Researcher: The surface our antibody Fv covers is a patch of beta strands, loops and helix on a HicB-like antitoxin domain protein from Acidobacteriota.

The target sequence is: MTLYSYPITVEREGKRYYAYSDDFPGVYGLGKSIEQAKKSILEAMRLYIQHCRKKGKPVPATRTVYAETVTLAMD

The starting Fv is: VH: QVQLQQSGAEVKKPGESLKISCKGSGYDFAFSFVGWVRQMPGKGLEWMGIIFAARSFKRYSPSFQGQVTISADKSISTAYMQWSSLKASDTAMYYCARGSSDEKNPYLIIIHAAMGIWGQGTMVTVSS VL: DIQMTQSPSTLSASVGDRVTITCRASQSISDYLAWYQQKPGKAPKLLIYQFTKLYSGVPSRFSGSESGTEFTLTISSLQPDDFATYYCQQSGPDSTTFGQGTKLEIK

In silico complex, binder last:
Amino acid sequence: MTLYSYPITVEREGKRYYAYSDDFPGVYGLGKSIEQAKKSILEAMRLYIQHCRKKGKPVPATRTVYAETVTLAMD
Amino acid sequence: QVQLQQSGAEVKKPGESLKISCKGSGYDFAFSFVGWVRQMPGKGLEWMGIIFAARSFKRYSPSFQGQVTISADKSISTAYMQWSSLKASDTAMYYCARGSSDEKNPYLIIIHAAMGIWGQGTMVTVSS
Amino acid sequence: DIQMTQSPSTLSASVGDRVTITCRASQSISDYLAWYQQKPGKAPKLLIYQFTKLYSGVPSRFSGSESGTEFTLTISSLQPDDFATYYCQQSGPDSTTFGQGTKLEIK
């Protein structure tokens, strides 16, 4: 069993959510909630990794980051 | 009734600019992929590029990179293809198409899904 | 960089025939292959996606199969409405390509 770790971003668009990772360009997860979008992109990333392994292409390197949303109040 | 309605046929001269449109209705446009396909007269289908409107993410075929611009305005559910300077070799039918979403599994969208719904095409003729 | 080669380029057949159109990839593909039908002056229509799955509204006489780098579209009993040009399409994270097309003509 091999473990892979990647940062993902989940954003809201209207009443729905989409997830993405800069390490997986063009791969998206979609859902009606943050959790659904996360589950969706995890499956899509798994398929992408399977493609890379089958083709002998490098799997995106594992990347652990700390990220947060900050709020600035301005006049 | 998911539909893609394309702008009308164009007759242009070499060197002119052009922007053609593809308006989606009956679905969540921002959360779909719109692909563009060229078909030169009497020839086969050529994939040109794709856009995911929610994030304005684009990818072009290497053959079309730098030759056209794909864009979208999600507020009016419309995708665009744009040339800054047309050539006679740009004479072709241009289709937009929506990436097939899995109606039973809305949790997963992969940008390389099949093109399930197609616009009617925009014929572009470029001649002197 | 995956090339998709269709064969034959043209196929002549009669109503009721079983026909098979082949698409060969230059490399192994694991993600996605689709088949489209196109009639003159009309937009393509999706027939088969994910190698073998029938798109909604497509008659069951259409089927897809895969074996290694070869993929087939089969029409089990050709109908008058099936005379058209057929395209395969592979999609992956790095590339999307169509085959060059197969024209299915009435004999």

Modeller: Tyrosines and aliphatic side chains fill much of that patch, with charged residues around it. Every structure and effect on binding here comes from computation, not experiment. HC and LC mark the Fv's heavy and light chains, numbered sequentially along each, and unprefixed residues are the target's. Each candidate is compared with the parent sequence, the best design so far.

Researcher: True or false: HC F52I with LC D94S is predicted to bind less tightly than the parent sequence.

Modeller: True, by a large margin. In the parent, HC F52 in CDR-H2 rests on Y28, and LC D94 in CDR-L3 forms a salt bridge with K57. The candidate has no reliable pose. Losing either the aromatic ring or the charge could be responsible, and both swaps are dropped.

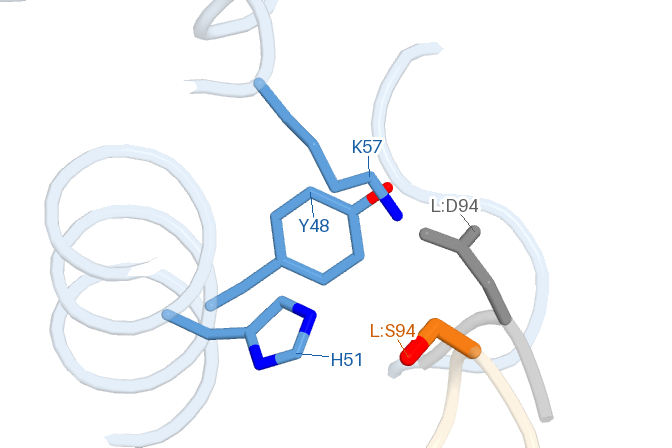
LC D94S near Y48, H51 and K57, with the variant laid onto the earlier pose, the old side chain gray, the new one orange and target residues blue. Throughout, dashed lines are the polar contacts of just the one model drawn; some don't hold up in repeat predictions, and the text doesn't count them.

Researcher: How would binding shift with HC R55V?

Modeller: It is predicted to weaken sharply. This CDR-H2 arginine lies against Y18, Y20 and Y28 and pairs with D22. With valine, no dependable binding arrangement emerges, presumably because a short, neutral side chain can neither span the rings nor reach an acid. The arginine stays.

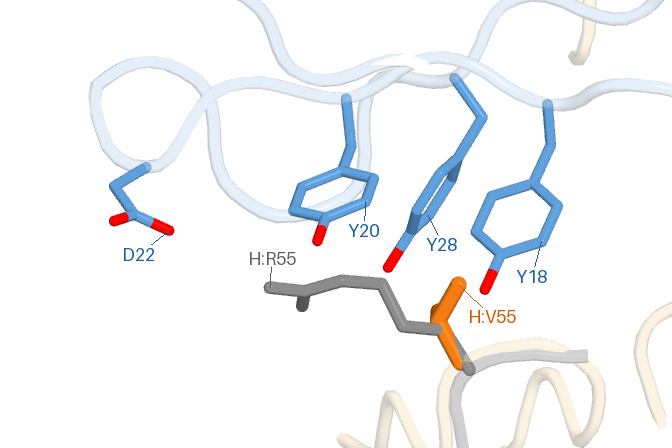
HC R55V with Y18, Y20, D22 and Y28.

Researcher: Is LC I29T worth synthesizing for tighter binding?

Modeller: Probably not; predicted binding is about the same. This CDR-L1 isoleucine only grazes K55, and threonine makes no lasting target contact. Some CDR-H3 contacts rearrange, with HC Y107 losing its hydrogen bonds to L30 and S40, but to no net benefit. The parent stands.

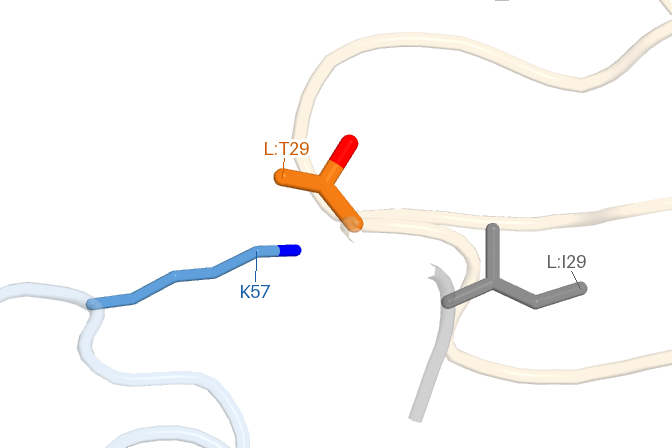
LC I29T near K57, with the old binder laid onto the new pose.

Researcher: True or false: HC D28E with HC L108M lowers predicted affinity.

Modeller: True. In CDR-H1, glutamate preserves the aspartate's salt bridge with R16. In CDR-H3, leucine touches E43 and A44, whereas methionine touches A44 and L47. HC F31 also leaves Y17. These contacts don't clearly explain the decline, although longer, more flexible side chains may cost more to hold in place. Neither swap is kept.

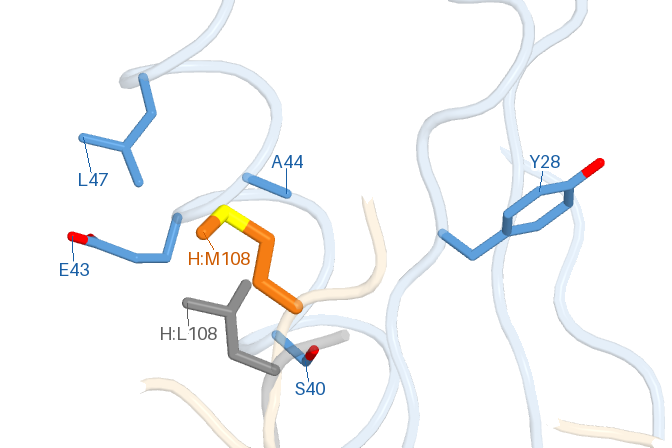
HC L108M with Y28, S40, E43, A44 and L47.

Researcher: What would HC F57D do to binding?

Modeller: It is expected to strengthen it. The CDR-H2 phenylalanine covers P25, G26 and Y28, while aspartate keeps only Y28 and hydrogen-bonds to it. The pose shifts too. HC Y107 gives up its bonds to L30 and S40 to settle on A44 and L47, HC F33 leaves Y28, and HC L108 gains a backbone-to-backbone hydrogen bond with Y28. A small polar residue may let CDR-H3 seat better along that strand. This becomes the parent sequence.

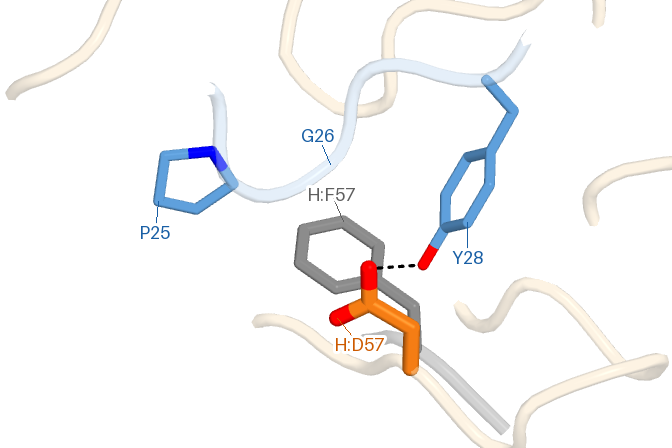
HC F57D with P25, G26 and Y28.

Researcher: Would HC R55D with LC D31N be worth making?

Modeller: No, it is predicted to bind far worse. HC R55 currently lies on Y18, Y20 and Y28, while LC D31 in CDR-L1 hydrogen-bonds to H51 and pairs with K57. The candidate finds no convincing pose. Given the valine result, losing the arginine is a plausible cause, but neutralizing LC D31 may contribute. Both swaps are discarded.

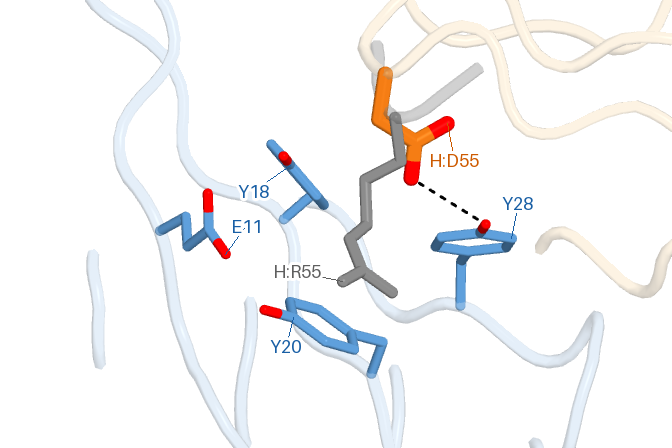
HC R55D with E11, Y18, Y20 and Y28.

Researcher: True or false: HC I110S is expected to bind less tightly than its parent.

Modeller: True. This CDR-H3 isoleucine sits against G26, and their backbones share a hydrogen bond. Serine merely brushes G26 and V27. HC L108 also loses its bond to Y28, and HC Y107 moves from the helix to L30. The hydrophobic side chain probably helps hold the loop in register, so it stays.

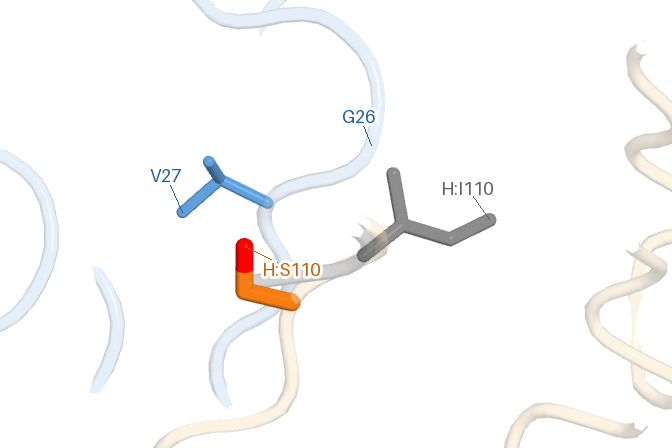
HC I110S with G26 and V27.

Researcher: How would binding respond to HC R59V with HC L108I?

Modeller: It would likely weaken. HC R59 in CDR-H2 only skims P25 and G26, and valine has no consistent contact. At HC 108, leucine's backbone bond to Y28 and contact with L30 give way to a faint touch on Y28. LC D94 gains a salt bridge with K57, but HC I109 leaves V27. The loosened CDR-H3 may explain the result, though the swaps can't be separated here. We keep the parent.

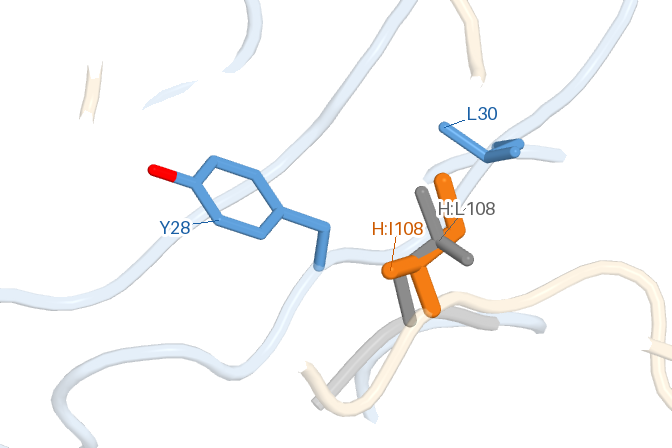
HC L108I with Y28 and L30.

Researcher: Is HC F31L worth synthesizing?

Modeller: Yes, predicted binding improves. In CDR-H1, phenylalanine contacts E13, R16, Y17, Y18 and L30, and leucine retains all but Y17. No new contact explains the gain, so perhaps the smaller hydrophobe simply fits more comfortably against the strands. It joins the parent sequence.

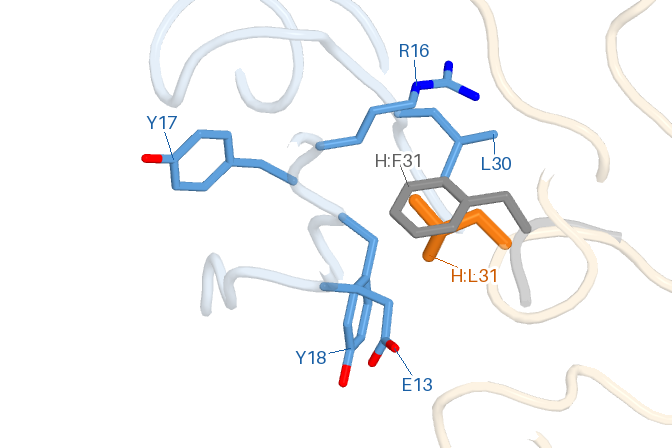
HC F31L with E13, R16, Y17, Y18 and L30.

Researcher: True or false: LC S30G weakens predicted binding.

Modeller: False; it is roughly equal. Serine and glycine at this CDR-L1 position both make only glancing contact with H51 and K54, so the hydroxyl appears to contribute little. The parent is unchanged.

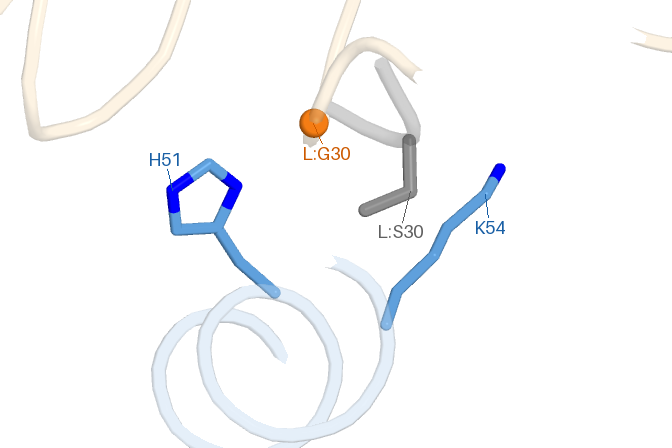
LC S30G with H51 and K54.

Researcher: And how would binding shift with LC S30F?

Modeller: It would probably not shift. Where serine hardly reaches the target, phenylalanine lies against L47, Y48 and H51 on the helix. That extra contact brings no computed advantage, for reasons the contacts don't reveal, so serine remains.

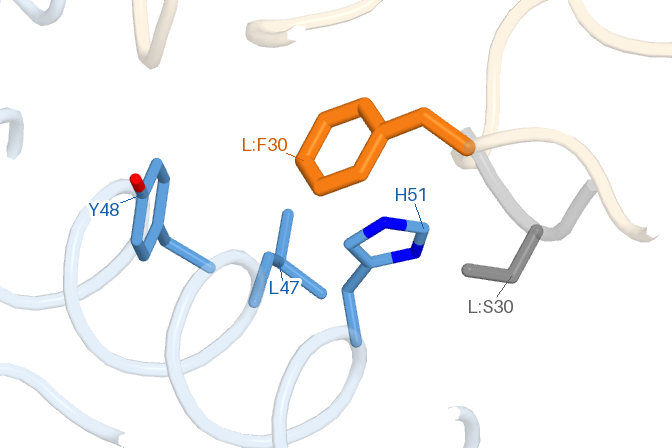
LC S30F with L47, Y48 and H51, with the old binder laid onto the new pose.

Researcher: Would you synthesize HC I111E with LC I29D for tighter binding?

Modeller: Yes, the pair is predicted to bind better. HC I111 in CDR-H3 rests on V27, whereas glutamate only grazes Y48. LC 29 has no stable target contact before or after. Direct contacts therefore don't account for the improvement. Added negative charge might suit the lysines around this end of the site, or the loops might settle differently, but neither swap can be credited alone. Both enter the parent sequence.

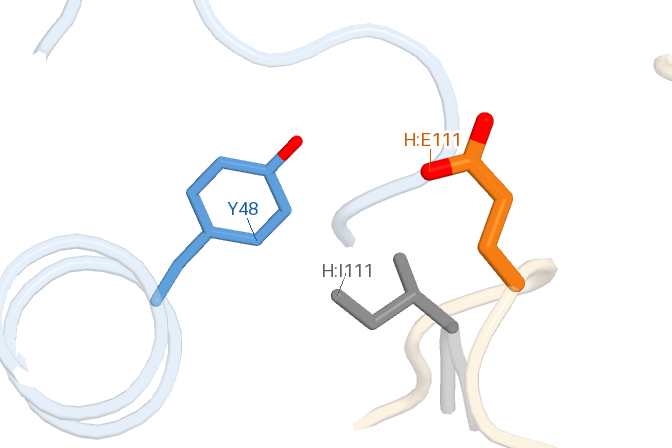
HC I111E near Y48, with the old binder laid onto the new pose.

Researcher: True or false: HC L31I with HC I109M reduces predicted affinity.

Modeller: False; it stays about level. Isoleucine at HC 31 meets E13, R16, Y18 and L30, just as leucine does. Methionine at HC 109, in CDR-H3, keeps V27 and A44 and adds Y48. Meanwhile Y28 gains contact with HC F33 and loses packing from HC L108. These similar hydrophobes seem tolerated together, but aren't adopted.

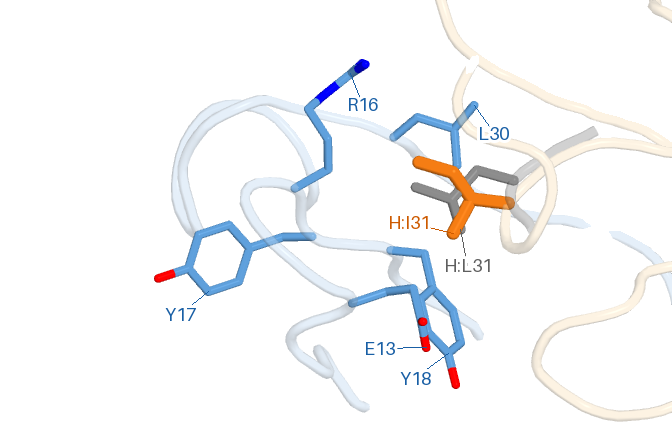
HC L31I with E13, R16, Y17, Y18 and L30.

Researcher: What happens to binding with HC L108I alone?

Modeller: It is predicted to weaken. Isoleucine preserves leucine's backbone bond with Y28 and its contacts with Y28 and L30. However, HC F52 loses Y18, and HC P106 loses L30. Branching next to the backbone may nudge neighbouring residues out of place, which would also fit the earlier candidate carrying this swap. Leucine stays.

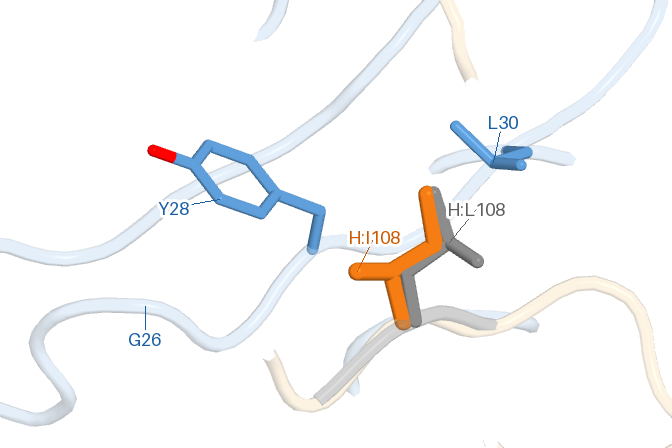
HC L108I with G26, Y28 and L30.

Researcher: Is LC D29N worth making?

Modeller: Probably not; computed binding looks unchanged. Aspartate makes no persistent target contact, and asparagine just brushes K57. A negative charge at this position thus seems dispensable, and the parent stands.

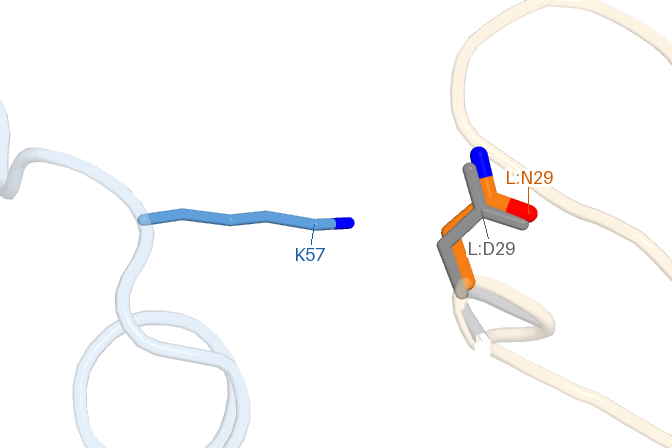
LC D29N near K57.

Researcher: Which design is best overall?

Modeller: The one carrying HC F31L, HC F57D, HC I111E and LC I29D. It has a confidently modelled interface and is predicted to bind far better than the starting Fv.

Its sequence is: VH: QVQLQQSGAEVKKPGESLKISCKGSGYDFALSFVGWVRQMPGKGLEWMGIIFAARSDKRYSPSFQGQVTISADKSISTAYMQWSSLKASDTAMYYCARGSSDEKNPYLIIEHAAMGIWGQGTMVTVSS VL: DIQMTQSPSTLSASVGDRVTITCRASQSDSDYLAWYQQKPGKAPKLLIYQFTKLYSGVPSRFSGSESGTEFTLTISSLQPDDFATYYCQQSGPDSTTFGQGTKLEIK

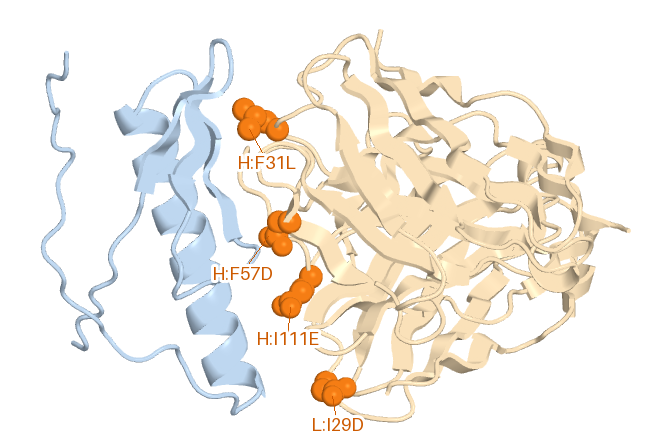
The whole final complex, with the target pale blue, the binder pale orange and side chains that differ from the start as orange spheres.

Researcher: So what does this target want from a binder?

Modeller: The predictions favor close coverage of its strands. They prefer a medium aliphatic residue at HC 31, against Y18 and L30, and aspartate over phenylalanine at HC 57, hydrogen-bonding to Y28. They favor a long, positive arginine at HC 55, which in the final model lies on Y18 and Y20 and pairs with E11. HC F52 adds aromatic contact with Y18 and Y28, though it is never varied alone.

In CDR-H3, they favor leucine at HC 108 and isoleucine at HC 110, whose backbones bond to Y28 and G26, with hydrophobic HC Y107 and HC I109 reaching the helix. Around the edge, the model pairs HC D28 with R16, HC K74 with E13 and LC D31 with H51. The acids at HC 111 and LC 29 are favored as a pair, although asparagine serves equally at LC 29.

The predictions argue against a short side chain at HC 55, beta branching at HC 108 and a small polar residue at HC 110. Extra bulk at LC 30 adds contact without any expected gain in affinity.